Engineer: The target is an outer membrane porin from Caballeronia: MLSGVMRCRHWTGIEGVGYASAHTLQVIGAGASYTFGAATIGATYSNTKFKGLGDTTSGPAPLTGIAGTATLNNAEVNFRYQLTPALLLGAAYVFTKSSGVDGASSARYHQGALGVDYFLSKRTDIYMVGVYQKANGTDSTGNPAVASISQITPSSTDRQAALRFAIRHKF

The starting design is a 67-residue minibinder: EHHERPSADVFVAEVKDPKSPEDFRRRAREAFARSLDELAELVAGDDPDAAHLMLEIFEELRGLLFN

Co-folded model of the target and the binder:
Amino acid sequence: MLSGVMRCRHWTGIEGVGYASAHTLQVIGAGASYTFGAATIGATYSNTKFKGLGDTTSGPAPLTGIAGTATLNNAEVNFRYQLTPALLLGAAYVFTKSSGVDGASSARYHQGALGVDYFLSKRTDIYMVGVYQKANGTDSTGNPAVASISQITPSSTDRQAALRFAIRHKF
Amino acid sequence: EHHERPSADVFVAEVKDPKSPEDFRRRAREAFARSLDELAELVAGDDPDAAHLMLEIFEELRGLLFN
């Protein structure tokens, strides 16, 4: 890592416990963007499959309690705007549908994010990201879906908000 | 009005036959990280600072895999 301060990625999310026994992970995705003036809009879609969950005859050591194929679909639209040479704004909306193992459940996650990035110099910036997530439906374990924004403890409810503030220095 | 040329791409990432749950998690994290970098490049082009901010916003995809 060349930056002096970075946000850490963490293993927190709806998939952490049940899907690590997969024999195969497959991600297929597509995206497009269009820039006009200081603005860029983008859209992305991905389909993710965890295949061979709980298979004891091949693949990794199995985890009990989950067998089959889990599928997630993600769709995102995003926007960024270079307001000044030093000030970058961003926004995104993500829809995620988890169909559970072999389609046995349906959890849907709606997430909005807003970001601002201000450059103190070419090598140093400060930024802030606000995130809100709403969950609906039933997760793959049969429980009501709860909101689970990345890098923080999952909510006990179907809603969660987070604010991240950071400084980045490029050595 | 000025119209920039649109940019589009398709990607595939796979992990097959992991040796253990830990091997799966490690390789899955790497595959998702590459997928996110490709999406960030698609929306940010050659601007690494735009890519960084968009990756911070894209973090939900990573979280859904590894929470």

How does it sit?

Analyst: Its strand pairs with the edge of the target's sheet, from target H23 to S33. Its first helix lies over target L25, V27 and T44, and its second crosses the sheet toward target Y127 and R168. Every structure and outcome here is computed, with no experimental backing.

Engineer: Take H2→N, H3→W, A13→I and D49→E. The histidines hardly engage the target, A13 pairs with target V27, and D49 forms salt bridges with target R168 and K170. Is binding lost?

Analyst: No, it's predicted to be preserved. Binder W3 packs on target Y34 and F36, while E49 loses the salt bridges, so gains and losses may cancel. The starting design stays.

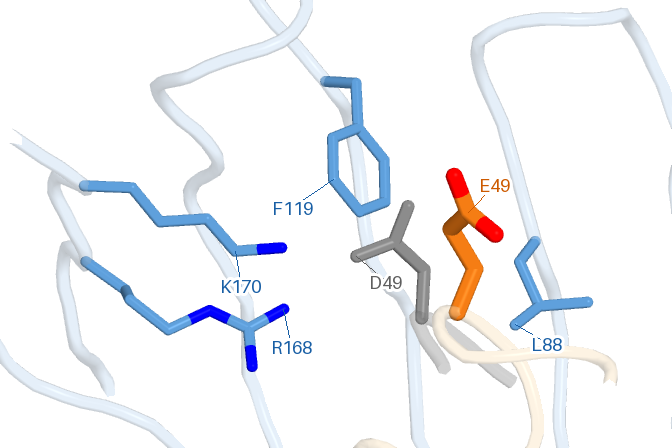
D49→E near target F119, R168 and K170, with the old side chain gray, the new one orange and target residues blue. Throughout, dashed lines are the polar contacts of just the one model drawn; the text counts only contacts that most of the models share.

Engineer: Next are R25→K, A44→P, P48→A and A50→V. R25 rests on target A20, A50 on target R80, and the others make only glancing contact. Does this improve, impair or maintain binding?

Analyst: It likely maintains it. The pose shifts: binder P44 meets target T40 and V50 meets target L88, but packing on target Y127 goes. None is kept.

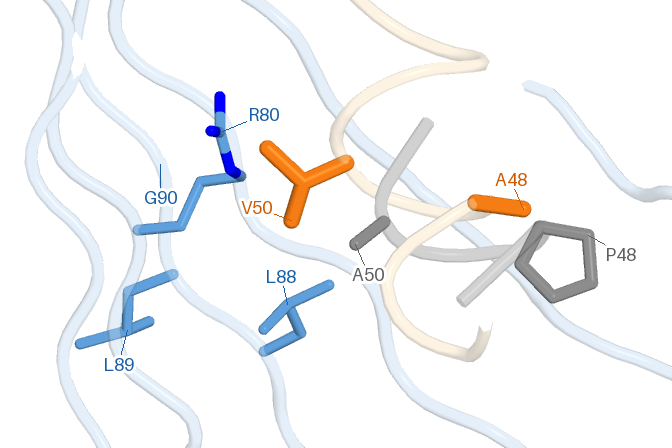
A50→V and P48→A with target R80, L88, L89 and G90.

Engineer: Binder L39 packs on target T44. Is L39→V an improvement or a regression?

Analyst: Neither; it's predicted to perform on par, so leucine stays. Valine still reaches target T44, suggesting a shorter hydrophobic side chain suffices.

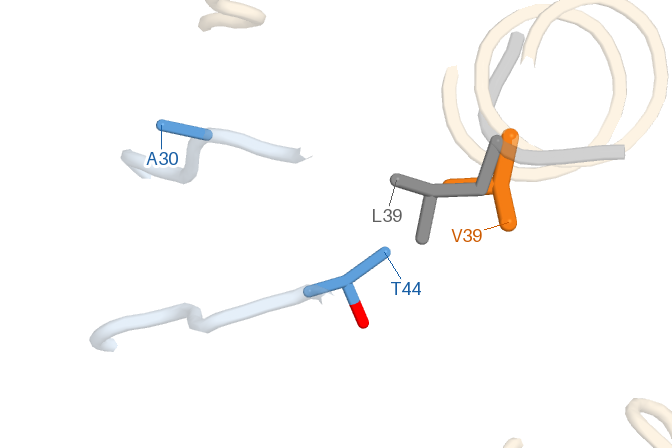
L39→V with target A30 and T44.

Engineer: Binder E60 only brushes target Q111, I149 and S150. Is E60→L an upgrade?

Analyst: Yes, a predicted upgrade, and it's carried forward. Leucine packs on target V94, T96, Y109, Q111 and Q133. This uncharged patch probably suits a hydrocarbon better than a carboxylate, which is costly to strip of water.

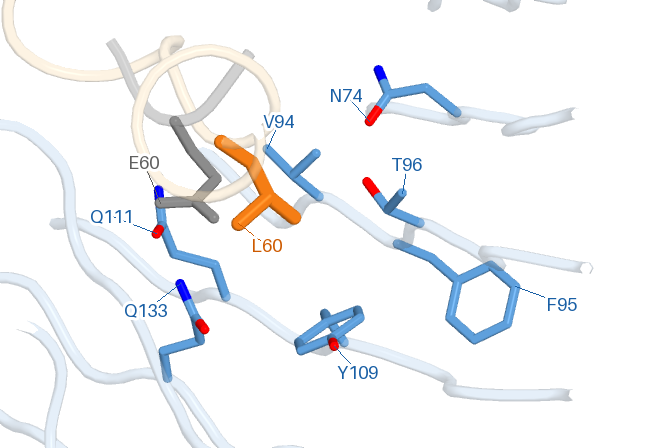
E60→L with target V94, T96, Y109, Q111 and Q133.

Engineer: Binder F24 nestles among target W11, A20, A22, L25 and F50. How does F24→H stack up against the best design so far?

Analyst: Far behind in predicted binding, with no reliable placement on the target. Histidine is probably too polar for this greasy pocket.

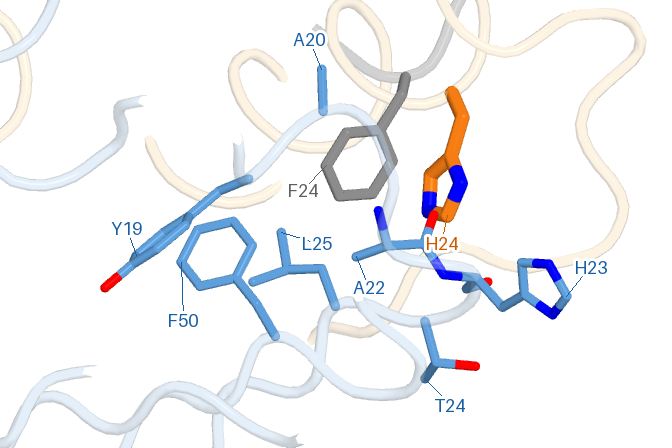
F24→H laid onto the earlier pose, with target A20, A22, L25 and F50.

Engineer: Now F11→Y, P18→F, H52→D and L61→M. In order, the old residues touch target G29, H23, Y127 with R168, and N74. Is binding lost?

Analyst: Yes, predicted binding declines. Binder D52 gains a salt bridge to target R168 but leaves Y127, F18 adds target T24 and P60, and binder V15 stops packing on target L25. No single substitution can be blamed, and all are dropped.

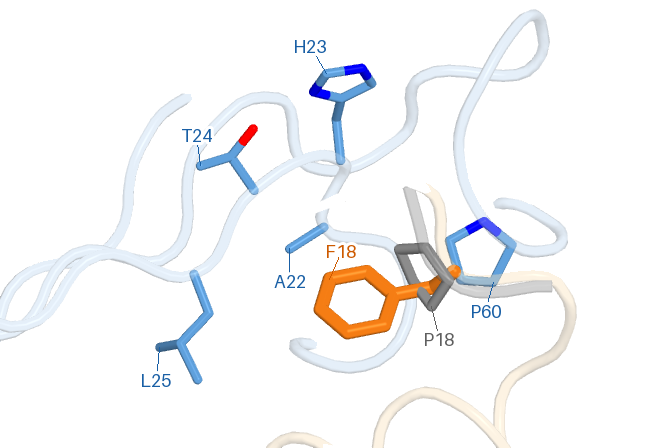
P18→F with target H23, T24 and P60.

Engineer: Binder V15 pairs with target L25 and packs against it. Estimate the effect of V15→D.

Analyst: It likely impairs binding severely. The backbone bond survives, but the packing goes, and binder F32 loses target L25, V27 and T48. A charge here probably unsettles the whole hydrophobic cluster.

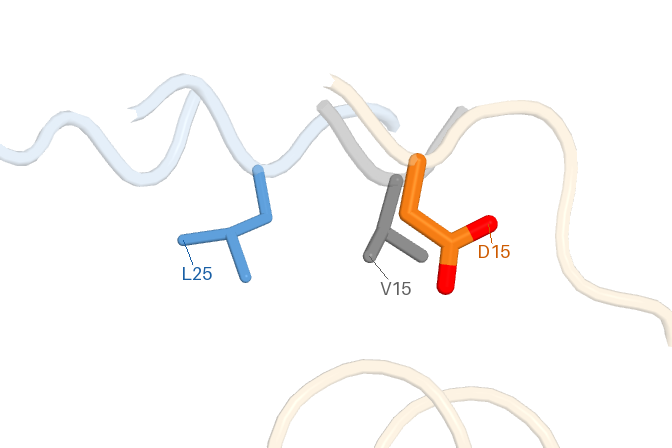
V15→D beside target L25.

Engineer: Binder G63 makes a backbone hydrogen bond to target S148. Improvement or regression with G63→L?

Analyst: A predicted regression. Leucine finds no lasting partner, and binder I57 leaves target A91 and A92. Glycine's small size or flexibility may help seat the helix end.

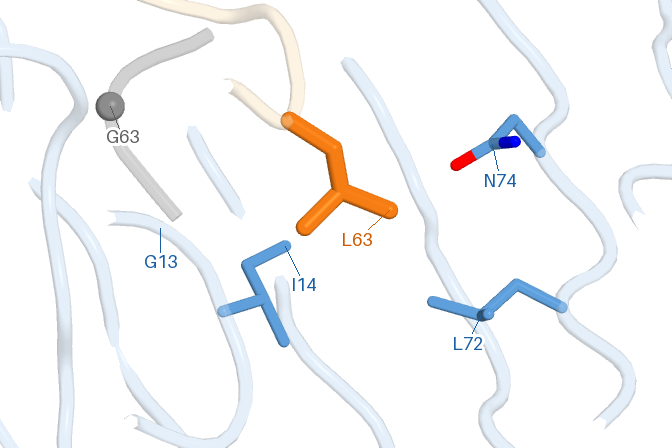
G63→L, with the old binder laid onto the new pose, near target G13, I14, L72 and N74.

Engineer: Binder F66 leans on target W11. Is F66→Y an upgrade?

Analyst: No, a predicted downgrade. Tyrosine only grazes target H10 and W11, and nearby backbone bonds to target I14 and S148 disappear. The added hydroxyl may displace the binder's tail in this pose.

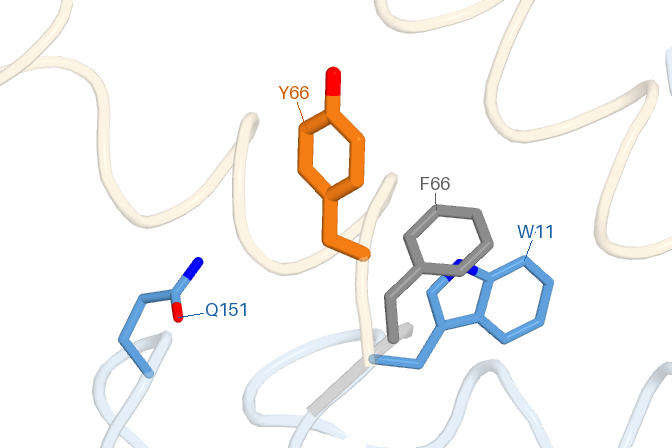
F66→Y, with the old binder laid onto the new pose, near target W11 and Q151.

Engineer: Binder F11 pairs with and covers target G29. How does F11→W compare?

Analyst: Roughly level in the prediction, so it isn't kept. Tryptophan holds the backbone bond and extends to target A30. Target G29 has no side chain, which probably leaves room for a larger ring.

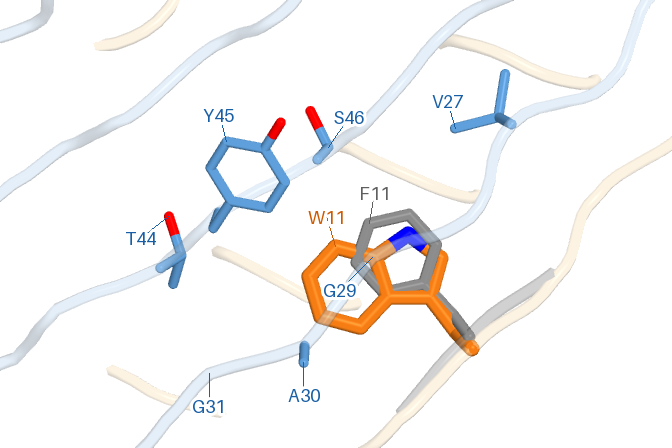
F11→W with target V27, G29 and A30.

Engineer: Back to binder F24, in the pocket around target L25 and F50. Is binding lost with F24→I?

Analyst: Yes, predicted binding falls sharply, and no dependable pose emerges. Hydrophobicity alone seems insufficient: isoleucine is shorter and branches near the backbone, so it may not fill the pocket.

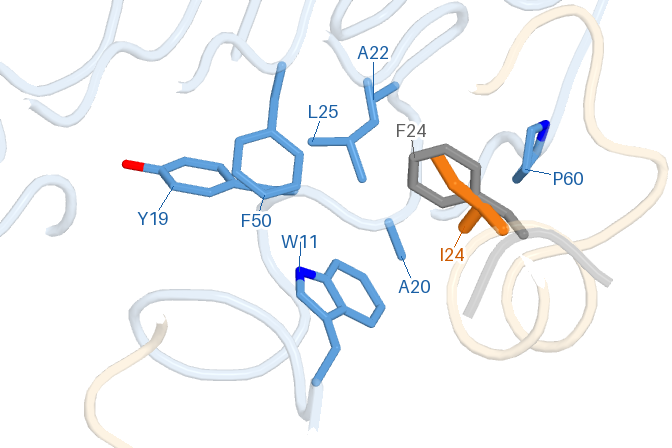
F24→I with target W11, A20, A22, L25 and F50.

Engineer: Binder R62 has only fleeting contact with target S150 and Q151. What's your estimate for R62→Y?

Analyst: It likely improves binding, and it joins the best design so far. Tyrosine packs on target N74, E76 and V94 and hydrogen-bonds to E76. A ring with a polar tip plausibly suits this mixed surface.

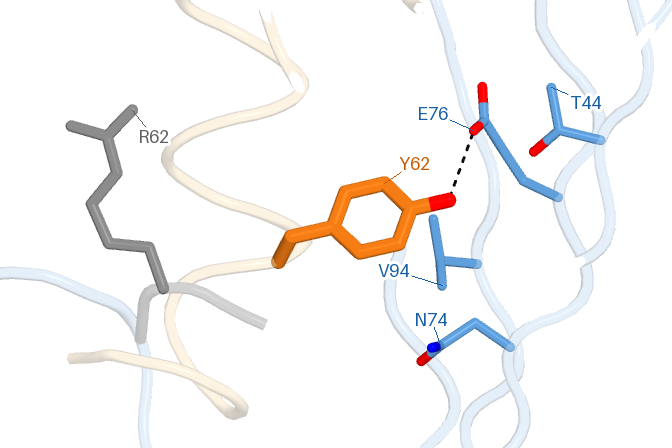
R62→Y, with the old binder laid onto the new pose, near target N74, E76 and V94.

Engineer: Consider S7→G with S35→F. S7 pairs with target S33, and S35 skims target V27. Improvement or regression?

Analyst: A predicted improvement, and both are kept. Glycine retains the pairing, while phenylalanine packs on target V27 and S46. Covering that valine could explain the gain, though neither substitution appears alone.

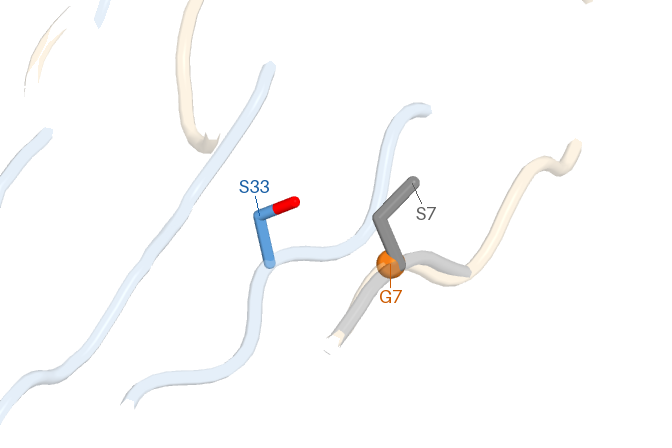
S7→G beside target S33.

Engineer: Next, A31→V, A44→G, E59→R and L64→P. A31 grazes target L25, A44's backbone bonds to target R80, E59 brushes target S150 and R164, and L64 packs on target T96 and Y109. An upgrade?

Analyst: Yes, a predicted upgrade, and all carry forward. Binder V31 packs on target L25 and V27, G44 keeps its bond, R59's backbone bonds to target S150, and P64 adds target Q111. Snugger packing may contribute, but the credit can't be divided.

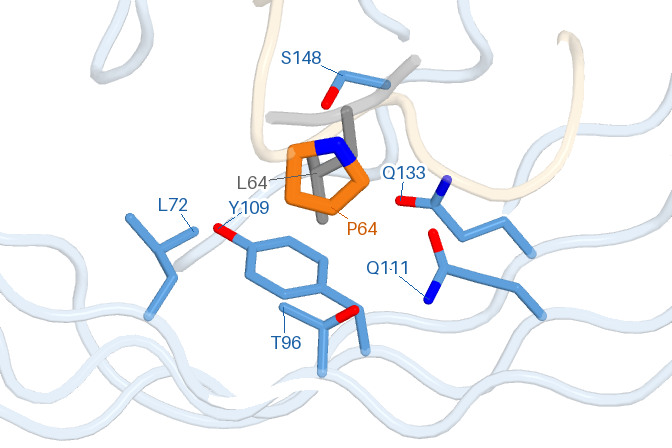
L64→P with target T96, Y109 and Q111.

Engineer: Binder S20 lightly touches target P60. Binder V43 packs on target T40 and N78, and its backbone bonds to target R80. How does S20→T with V43→S stack up?

Analyst: Roughly level, as modelled, and neither is kept. Threonine has no stable contact, and serine retains only the backbone bond, so valine's packing seems dispensable.

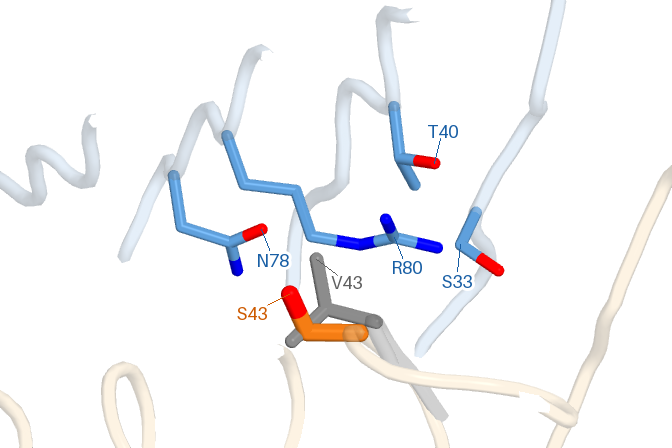
V43→S with target T40, N78 and R80.

Engineer: Binder V12 scarcely meets target V27. Is binding lost with V12→H?

Analyst: No, it's expected to hold. Histidine packs on target I28 without evident benefit, perhaps because it lies across the sheet from the helices. Valine stays.

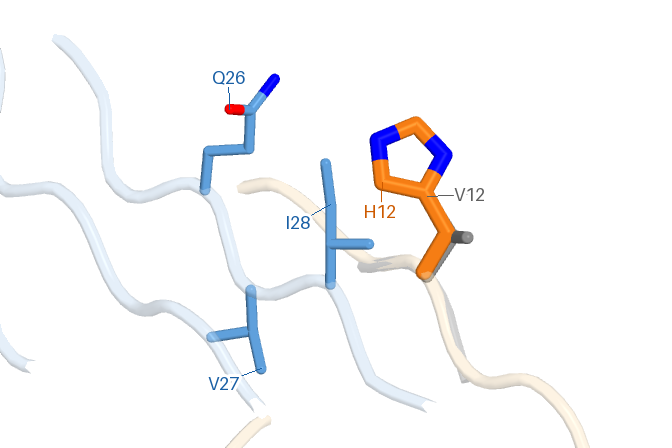
V12→H with target Q26, V27 and I28.

Engineer: Now F11→I, R25→L, D47→N and F58→L. F11 packs on target V27, R25 bonds to target I14's backbone, D47 forms a salt bridge with target R80, and F58 covers target E76, N78 and A92. Your estimate?

Analyst: They likely impair binding badly. Binder I11 keeps just its backbone pairing, L25 loses the hydrogen bond, N47 loses the salt bridge, and L58 touches only target E76. The losses may add up, but no culprit is isolated.

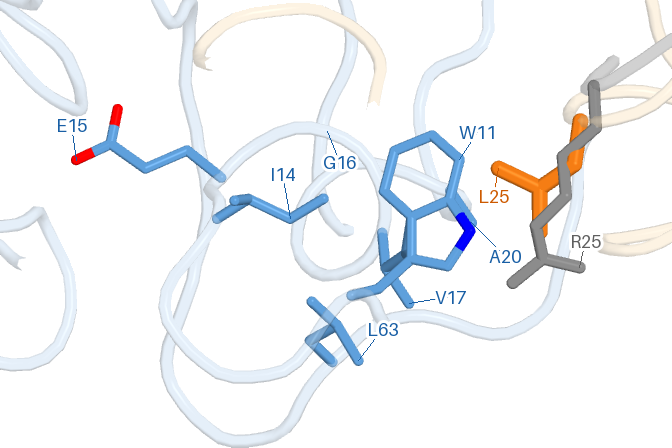
R25→L with target W11, I14 and A20.

Engineer: Binder E4 packs on and hydrogen-bonds to target Y34. Is E4→D an improvement or a regression?

Analyst: Neither; it's predicted to be on par. Aspartate preserves both interactions, so either acid seems to serve. Glutamate stays.

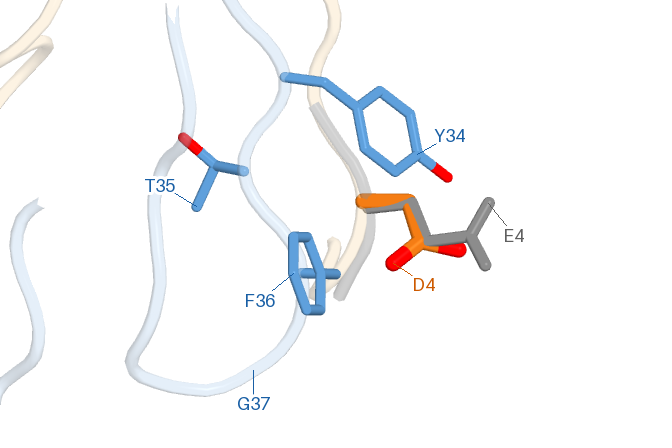
E4→D beside target Y34.

Engineer: Take F24→M with F66→H. F24 fills the pocket at target A20, A22, L25 and F50, and F66 now pairs with the backbone of target I14 and E15. An upgrade?

Analyst: No, more of a sidegrade in the prediction, so neither is kept. Binder H66 makes only light contact. Methionine gives up target F50 but holds A20, A22 and L25 and adds T24. Being long, flexible and nonpolar, it may fit where histidine and isoleucine did not, although the surrounding design has changed too.

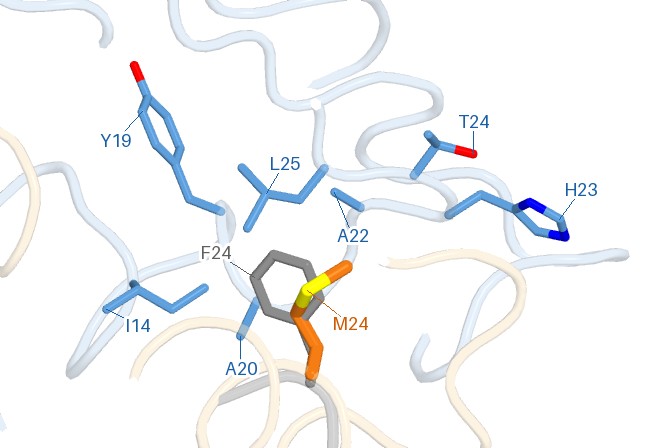
F24→M with target A20, A22, T24 and L25.

Engineer: Which design comes out best overall?

Analyst: The one combining S7→G, A31→V, S35→F, A44→G, E59→R, E60→L, R62→Y and L64→P. Its modelled interface is confident, and its predicted binding is far better than at the start.

Its sequence is: EHHERPGADVFVAEVKDPKSPEDFRRRAREVFARFLDELAELVGGDDPDAAHLMLEIFRLLYGPLFN

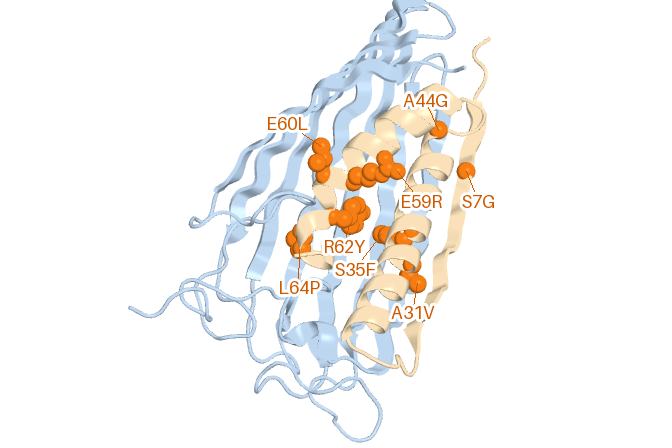
The final complex, with the target pale blue, the binder pale orange and side chains that differ from the start as orange spheres.

Engineer: So what does this target want from a binder?

Analyst: The predictions favor a strand paired along the target's sheet edge, backed by a hydrophobic cluster around target L25 and V27. That means valine at binder position 15, phenylalanine or perhaps methionine at 24, and nonpolar support from V31, F32 and F35.

On the second helix, they favor leucine at 60, which ends up against target V129, V131 and I149, and tyrosine at 62 bonding to target E76. Binder D47, D49 and E56 meet the target's positive charges, though their individual worth is unsettled. Binder positions 4, 12 and 39 tolerate the changes tried.

They disfavor aspartate at binder position 15, histidine or isoleucine at 24, leucine in place of G63, and tyrosine in place of F66.